Engineer: A phenylalanine sits exposed on a strand of our target, the heat shock protein HslJ from the Chryseobacterium group. What surrounds it, and how does our 94-residue minibinder meet it?

The target sequence: MKNFKIILTFIFAGFLLGNCSSQKQNSESDQNLRHEWLFVSFQNFSKEKLVKSEAKINLNIRSENKDQYSAKMGCNSLFFTAKIKSGNKIEFSQVGGTKMYCEGMMDLESAFGKALPMMTSYKVDGHYLTLSDGKGNEMKFLAADWD

The starting design: MIIVKLFLDGKEVASFPMSEESEKLLRKLEEIAKEFGLSLVFDYDEDGLVISFKDEDGKPVAAFQMMVSDAEDFEIFLEFALEGAEEELEEAFQ

Structure prediction before any mutation:
């Protein structure tokens, strides 16, 4: 270990260069994301099926788990981790939920669970949220509440 | 130190230490199961780790599933399962 600062500590000079770019979180963009979002477009699922299922994600901040959120896809409640980043970037992971058989809805739930971790960016435009993987695949939602 | 090992068809698919927080969450899940007269059962299949609350006939009253590959995933899953169990079991026993 060469170039250490003081014998009392094994400090790396490279570590002191730290992150000089402190990214400002866009608080207005973040606030616009904090809604319950109703599915209106996803893959080849009909709008009628999405509306009948009341399929939705909830991106409101939870007091106990800042990065953990919920969704409903038919009769199952889903949960996931989401980390919102600067530049309208977002990471989804740790997708799970209740394990019930939901006749006629298993394909929607399965497709959502597989697609969500692939989404990398979001856009809020008026009352619409679009999640995108940057490869032409999108999920589109309408705000259930927007106040 | 407790090690969690997950097996699919007799083959180990994950191995990780159990955090102190996961131990606390697991105790809370066991307490809820006892409160409702249910058995807490863990299972693993191709879709991930399954946590079930089963009645005395072995019927699941509530069940949760998530892919778990490490200690962080396990802890997150236990947190979700605890919250979900409180909701699902109150509805089932109202």
């Amino acid at each position: 270990m060469k170039n250490f600062k003081i014998i009392l500590t094994f400090i790396f000079a490279g570590f002191l260069l730290g992150n000089c770019s402190s990214q400002k979180q866009n608080s207005e963009s973040d606030q616009n994301l904090r809604h319950e979002w109703l599915f209106v477009s996803f893959q080849n699922f009909s709008k009628e099926k999405l509306v009948k299922s009341e399929a939705k994600i909830n991106l409101n901040i939870r007091s106990e788990n800042k990065d953990q959120y919920s969704a409903k896809m038919g009769c199952n409640s889903l949960f996931f981790t989401a980390k919102i980043k600067s530049g309208n970037k977002i990471e989804f992971s740790q997708v799970g939920g209740t394990k019930m058989y939901c006749e006629g809805m298993m394909d929607l739930e399965s497709a959502f669970g597989k697609a969500l971790p692939m989404m990398t960016s979001y856009k809020v435009d008026g009352h619409y949220l679009t999640l995108s993987d940057g490869k032409g695949n999108e999920m589109k939602f309408l705000a259930a509440d927007w106040d | 130190m407790i090690i969690v090992k997950l097996f699919l068809d007799g083959k180990e698919v994950a191995s990780f230490p159990m955090s102190e927080e996961s131990e606390k969450l697991l105790r809370k899940l066991e307490e809820i199961a006892k409160e409702f007269g249910l058995s807490l059962v863990f299972d693993y299949d191709e879709d991930g780790l399954v946590i079930s609350f089963k009645d005395e006939d072995g019927k699941p009253v509530a069940a949760f599933q998530m892919m778990v590959s490490d200690a962080e995933d396990f802890e997150i899953f236990l947190e979700f399962a605890l919250e979900g169990a409180e909701e699902e079991l109150e509805e089932a026993f109202q």

Analyst: That ring, the target's Phe79, lies near Arg62, Gln68 and a stretch from Gln94 to Lys99. The binder's fifth strand makes backbone hydrogen bonds with the target's Gly97 and Lys99, while its second helix covers Phe79. Every structure and binding verdict here comes from computation, with nothing measured.

Engineer: The first mutant changes binder Ser22 to Ala and Phe80 to Glu. Ser22, on the first helix, has no lasting target contact, while Phe80, on the second, rests against the target's Gln68 and Phe79. What happens?

Analyst: The pair is predicted to boost binding, and both swaps carry forward. The pose shifts, and Glu80 forms a salt bridge with the target's Arg62 while still touching Phe79. Ala22 makes no steady contact, so the bridge is the likelier cause, though the swaps aren't separated.

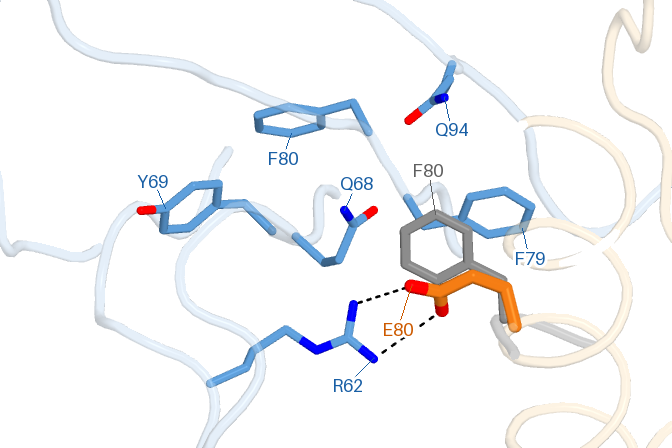
Binder Phe80 to Glu near target Arg62, Gln68 and Phe79, with the old side chain gray, the new one orange and target residues blue. Dashes in these pictures mark polar contacts in a single prediction; only those that persist from model to model count as bonds in the text.

Engineer: What about binder Glu80 to Ile, replacing the side chain that bridges to Arg62 and touches Phe79?

Analyst: That is predicted to diminish binding sharply, and no reliable pose emerges. Isoleucine can't pair with the target's arginine, and its branched shape may fit poorly here.

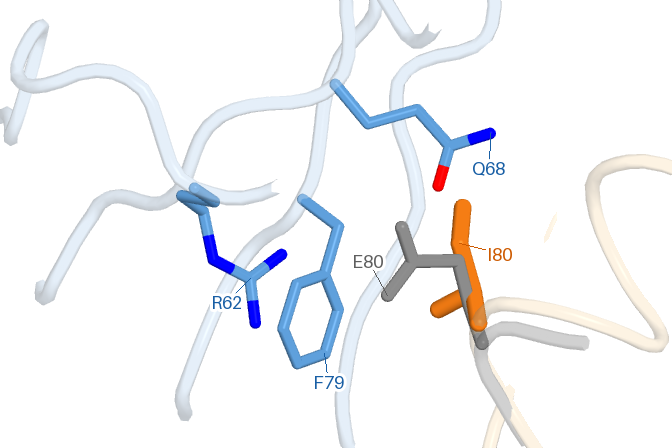
Binder Glu80 to Ile, with target Arg62, Gln68 and Phe79.

Engineer: A helical turn away, binder Phe77 also leans on the target's Phe79. How does Phe77 to Ile fare?

Analyst: It is predicted to diminish binding. Ile77 only grazes Phe79, probably because it lacks the reach and broad face of a ring.

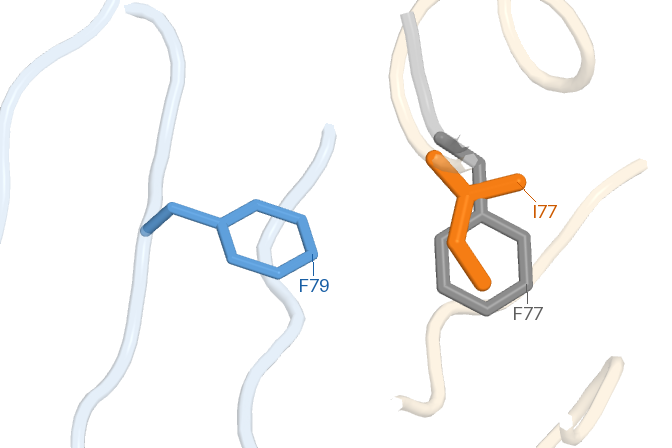
Binder Phe77 to Ile, with target Phe79.

Engineer: And Phe77 to Asn, at that same ring-to-ring contact?

Analyst: The swap is predicted to diminish binding severely, leaving the complex without a trustworthy arrangement. Isoleucine at least stays hydrophobic, whereas a small polar amide seems a poor cover for the target's ring.

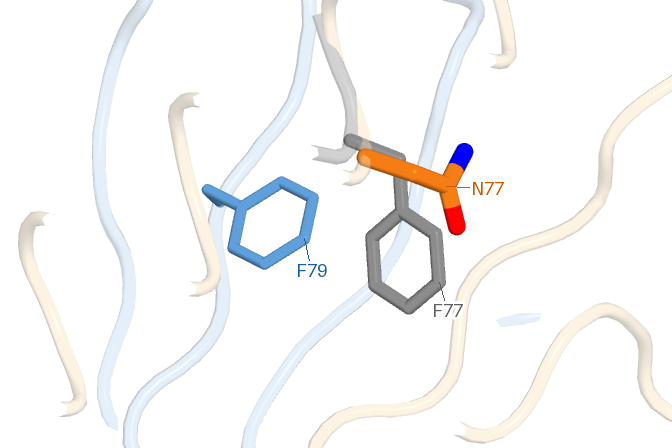
Binder Phe77 to Asn, overlaid on the earlier pose, with target Phe79.

Engineer: Binder Asp73, on the same helix, hydrogen-bonds to the target's Gln94. What does Asp73 to Leu do?

Analyst: It is predicted to diminish binding greatly, and the binder's placement becomes uncertain. Leucine has a similar shape but can't accept a side-chain hydrogen bond, which suggests the polar link matters.

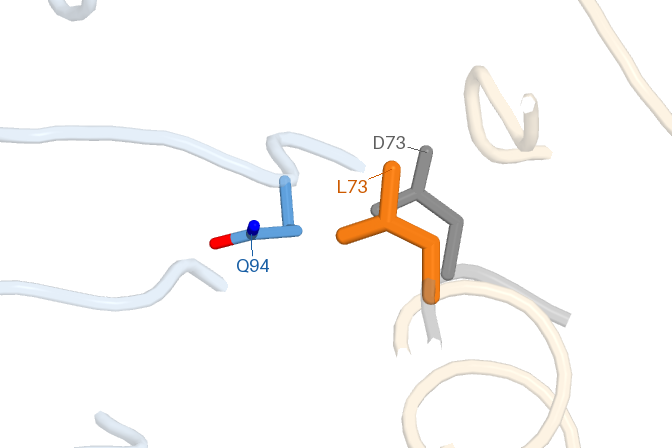
Binder Asp73 to Leu, with target Gln94.

Engineer: Now take binder Gln65 to Asn with Glu80 to Ala. Gln65, on the fifth strand, pairs its backbone with the target's Gly97 and both hydrogen-bonds to and lies against Lys99. Glu80 meets Arg62 and Phe79.

Analyst: Together they are predicted to diminish binding by a wide margin. Asn65 keeps the backbone pairing and still touches Lys99, but loses the hydrogen bond to it, perhaps by being shorter. Ala80 touches Phe79 but has no salt bridge. Either loss could be responsible.

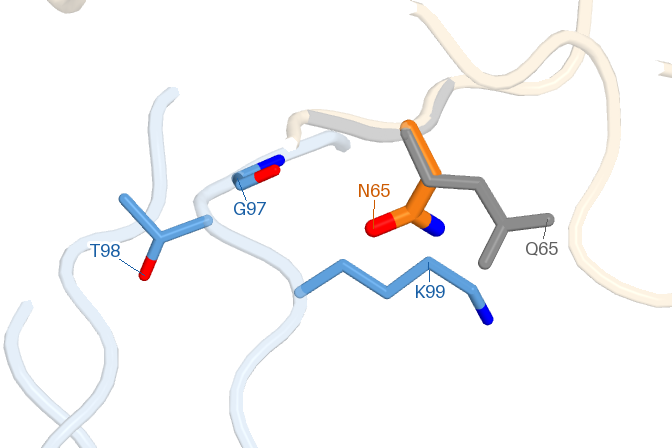
Binder Gln65 to Asn, with target Gly97, Thr98 and Lys99.

Engineer: Binder Met66 nestles among the target's Phe79, Gln94 and Gly96. What comes of Met66 to Phe?

Analyst: The swap is predicted to diminish binding drastically, with no dependable pose. Both residues are hydrophobic, so shape is the likely issue: methionine can bend into a space that may not admit a rigid ring.

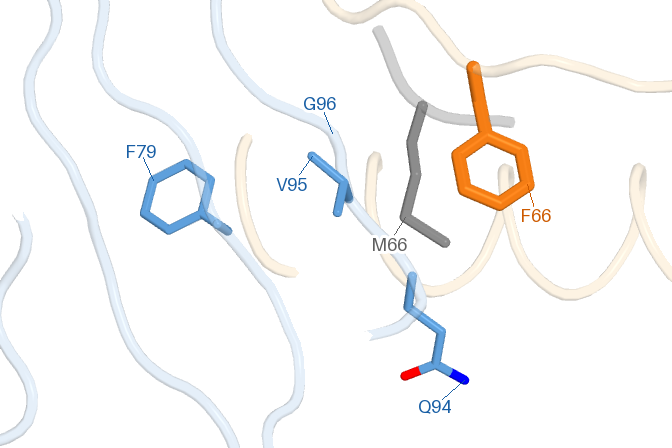
Binder Met66 to Phe, with target Phe79, Gln94, Val95 and Gly96.

Engineer: Suppose we combine binder Ala63 to Ile and Asp73 to Tyr. Ala63 makes a backbone hydrogen bond with the target's Lys99, and Asp73 bonds to Gln94.

Analyst: This mutant is predicted to diminish binding heavily, and its docking is unresolved. Given the leucine result, losing Asp73 might be enough, so we can't judge Ile63 alone.

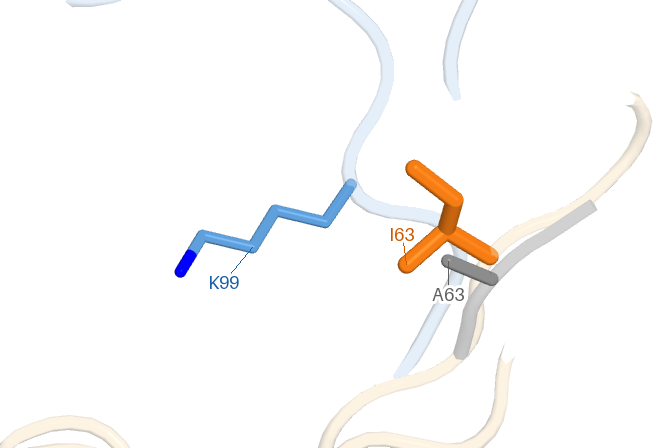
Binder Ala63 to Ile, with target Lys99.

Engineer: Binder Glu72, on the second helix, only brushes the target's Gln94. How about Glu72 to Ile?

Analyst: It is predicted to diminish binding. Ile72 also just brushes Gln94, but its neighbors rearrange. Binder Met67 gains backbone pairing and packing with the target's Val95, and binder Ala71 makes a backbone hydrogen bond to Gln94. Meanwhile the binder loses Met66's contact with Gly96, Asp73's bond to Gln94 and Phe77's contact with Phe79. Apparently the gains don't repay those losses.

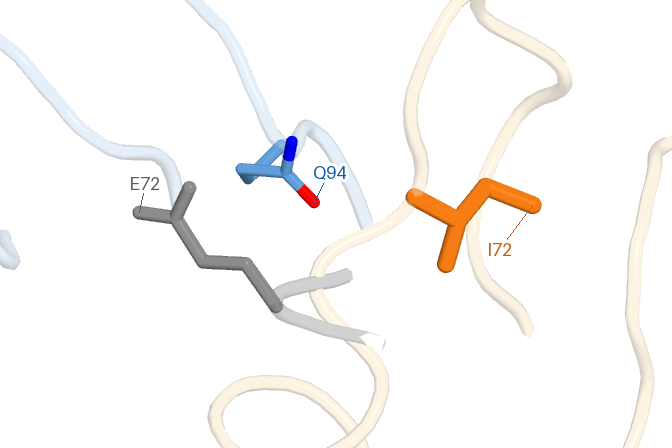
Binder Glu72 to Ile, with the old binder overlaid on the new pose beside target Gln94.

Engineer: On the fifth strand, binder Ala63 pairs with the target's Lys99 and Phe64 sits against Thr98. What if we change Ala63 to Phe and Phe64 to Thr?

Analyst: That is predicted to diminish binding steeply, and no convincing complex forms. The ring at 63 might crowd the strand pairing, or threonine might leave a gap at 64. The pair can't tell us which.

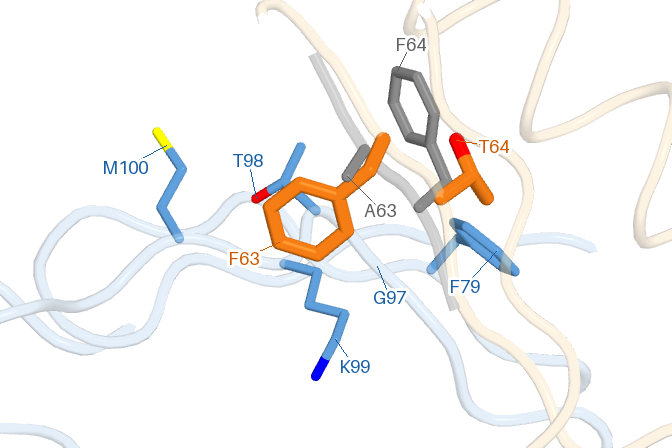
Binder Ala63 to Phe and Phe64 to Thr, overlaid on the earlier pose, with target Phe79 and Gly97 through Met100.

Engineer: What of binder Phe77 to Met with Glu80 to Asp? Both original residues touch the target's Phe79, and Glu80 also reaches Arg62.

Analyst: Conservative as they look, they are predicted to diminish binding greatly, with the pose left in doubt. Aspartate keeps the charge but may fall short of Arg62, and methionine lacks an aromatic face. Neither effect is isolated.

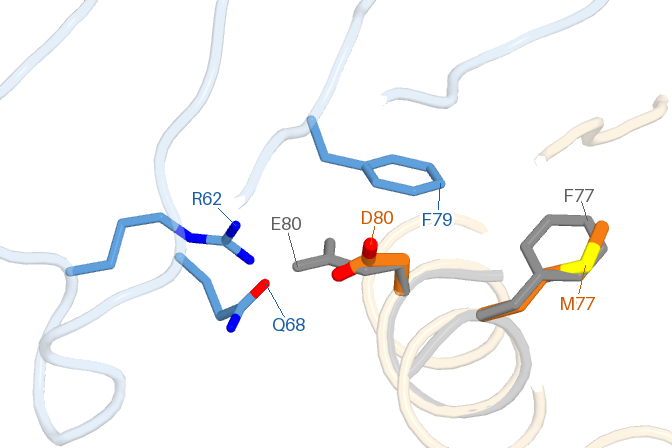
Binder Phe77 to Met and Glu80 to Asp, overlaid on the earlier pose, with target Arg62, Gln68 and Phe79.

Engineer: And binder Phe64 to Ser alone, where the ring meets the target's Thr98?

Analyst: This single swap is predicted to diminish binding severely, giving no reliable placement. Serine removes a large nonpolar surface, which probably supports both the contact and the binder's own strand. That could also account for the mutant containing Thr64.

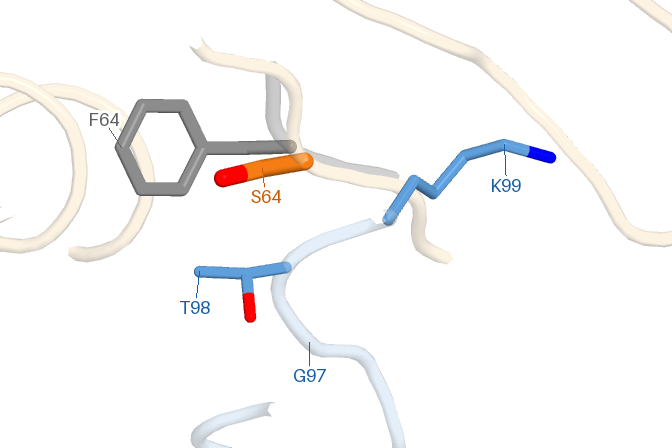
Binder Phe64 to Ser, with target Gly97, Thr98 and Lys99.

Engineer: Binder Glu86, farther along the second helix, has no regular contact with the target. What does Glu86 to Arg do?

Analyst: It is predicted to boost binding, and joins the best design so far. Arg86 makes no lasting contact either, but binder Glu88 now rests on the target's Thr98. The effect may be indirect, through how the helix settles.

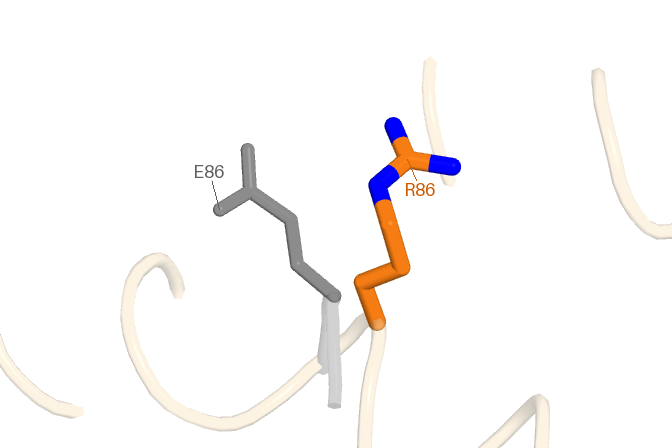
Binder Glu86 to Arg, with no target residue near enough to draw.

Engineer: In this design, binder Glu80 bridges to the target's Arg62, hydrogen-bonds to Gln68 and touches Phe79. How does Glu80 to Phe, the starting residue, compare?

Analyst: Going back is predicted to diminish binding. The ring lies against the target's Gln68, Phe79 and Phe80, and binder Glu79 picks up a hydrogen bond to Gln68, but the salt bridge is gone. With Ala22 still present, this shows glutamate is favored in its own right. The ring's broad packing may explain why its penalty is milder than isoleucine's.

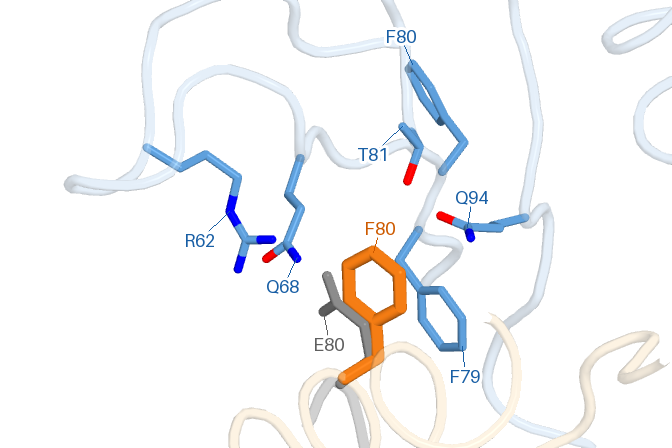
Binder Glu80 to Phe, with target Arg62, Gln68, Phe79, Phe80, Thr81 and Gln94.

Engineer: Binder Glu83, on the same helix, also has a salt bridge with the target's Arg62. What happens with Glu83 to Arg?

Analyst: The reversal is predicted to boost binding, so it carries forward. The pose shifts, and Arg83 lies against Arg62 despite their like charges. Arginines can stack their flat ends, and binder Glu80 may offset the repulsion, but the contacts don't fully explain the gain.

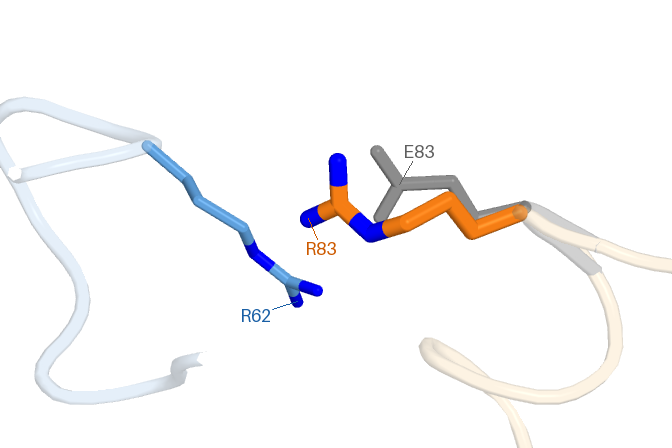
Binder Glu83 to Arg, with the old binder overlaid on the new pose beside target Arg62.

Engineer: Binder Phe7, on the first strand, doesn't steadily touch the target. What about Phe7 to Tyr?

Analyst: It is predicted to leave binding about the same, and isn't kept. Tyr7 finds no consistent partner on the target, so the added hydroxyl seems to contribute little.

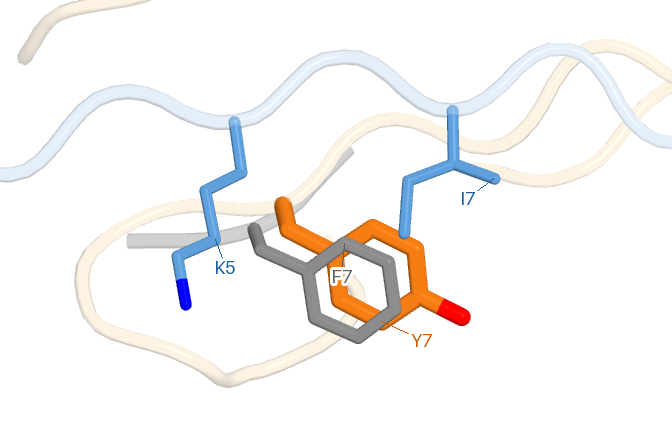
Binder Phe7 to Tyr, with target Lys5 and Ile7.

Engineer: And binder Tyr44 to Phe, on the third strand, also without a lasting target contact?

Analyst: Predicted binding is essentially unchanged, and Tyr44 stays. Phe44 remains clear of the interface, presumably making the hydroxyl irrelevant to it.

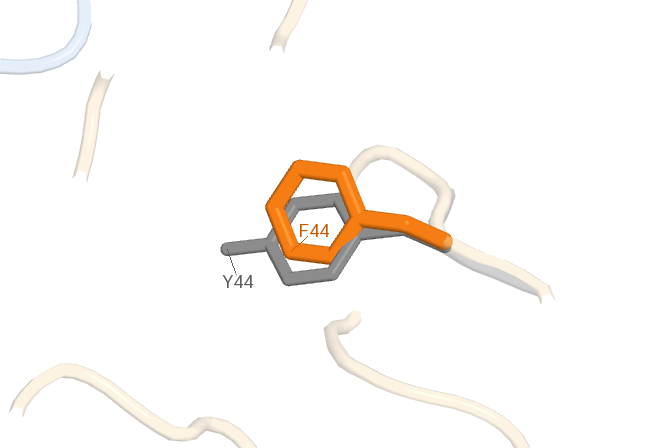
Binder Tyr44 to Phe, with the old binder overlaid on the new pose and no target residue near enough to draw.

Engineer: Consider binder Ala63 to Ser with Phe64 to Val, where the original residues pair with the target's Lys99 and rest on Thr98, respectively.

Analyst: The combination is predicted to diminish binding. Ser63 keeps the backbone bond and adds packing against Lys99, while Val64 touches the target's Phe79, Gly97 and Thr98. Touching more residues needn't mean a better fit, and valine may fill less space than the ring, though either swap could be the cause.

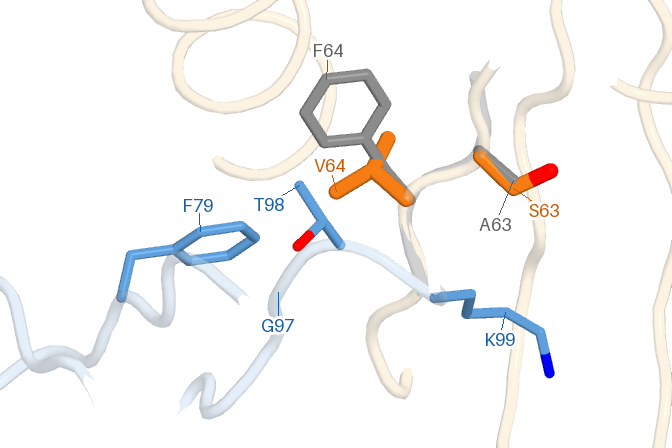
Binder Ala63 to Ser and Phe64 to Val, with target Phe79, Gly97, Thr98 and Lys99.

Engineer: Which design comes out best overall?

Analyst: The one carrying Ser22 to Ala, Phe80 to Glu, Glu83 to Arg and Glu86 to Arg. It is predicted to bind far better than the start, with a confidently modelled interface that also includes a salt bridge from binder Glu79 to the target's Lys66.

Its sequence: MIIVKLFLDGKEVASFPMSEEAEKLLRKLEEIAKEFGLSLVFDYDEDGLVISFKDEDGKPVAAFQMMVSDAEDFEIFLEEALRGAREELEEAFQ

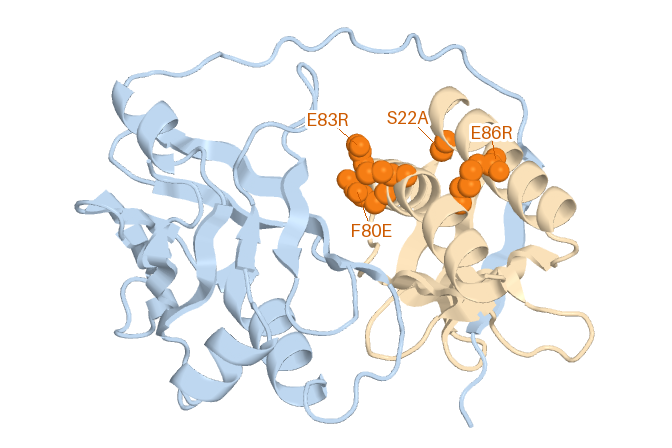
The whole final complex, with the target pale blue, the binder pale orange and side chains that differ from the start as orange spheres.

Engineer: So what does this target want from a binder?

Analyst: The predictions favor a strand paired with the target's Gly97 and Lys99, beside a hydrophobic cover for Phe79. On the binder, that means an aromatic ring at 64 against Thr98, flexible Met66 among Phe79, Gln94 and Gly96, and another ring at 77 against Phe79. Ala63 and Gln65 are the safer choices too, though they change only in paired swaps.

Around that center, the predictions favor an acceptor such as Asp73 for the target's Gln94, and the long, acidic Glu80 for Arg62 and Gln68. Arginine is preferred to glutamate at binder positions 83 and 86, for less certain reasons. They argue against smaller or polar replacements for the rings at 64 and 77, a rigid ring at 66, and hydrophobic substitutes at 72, 73 or 80.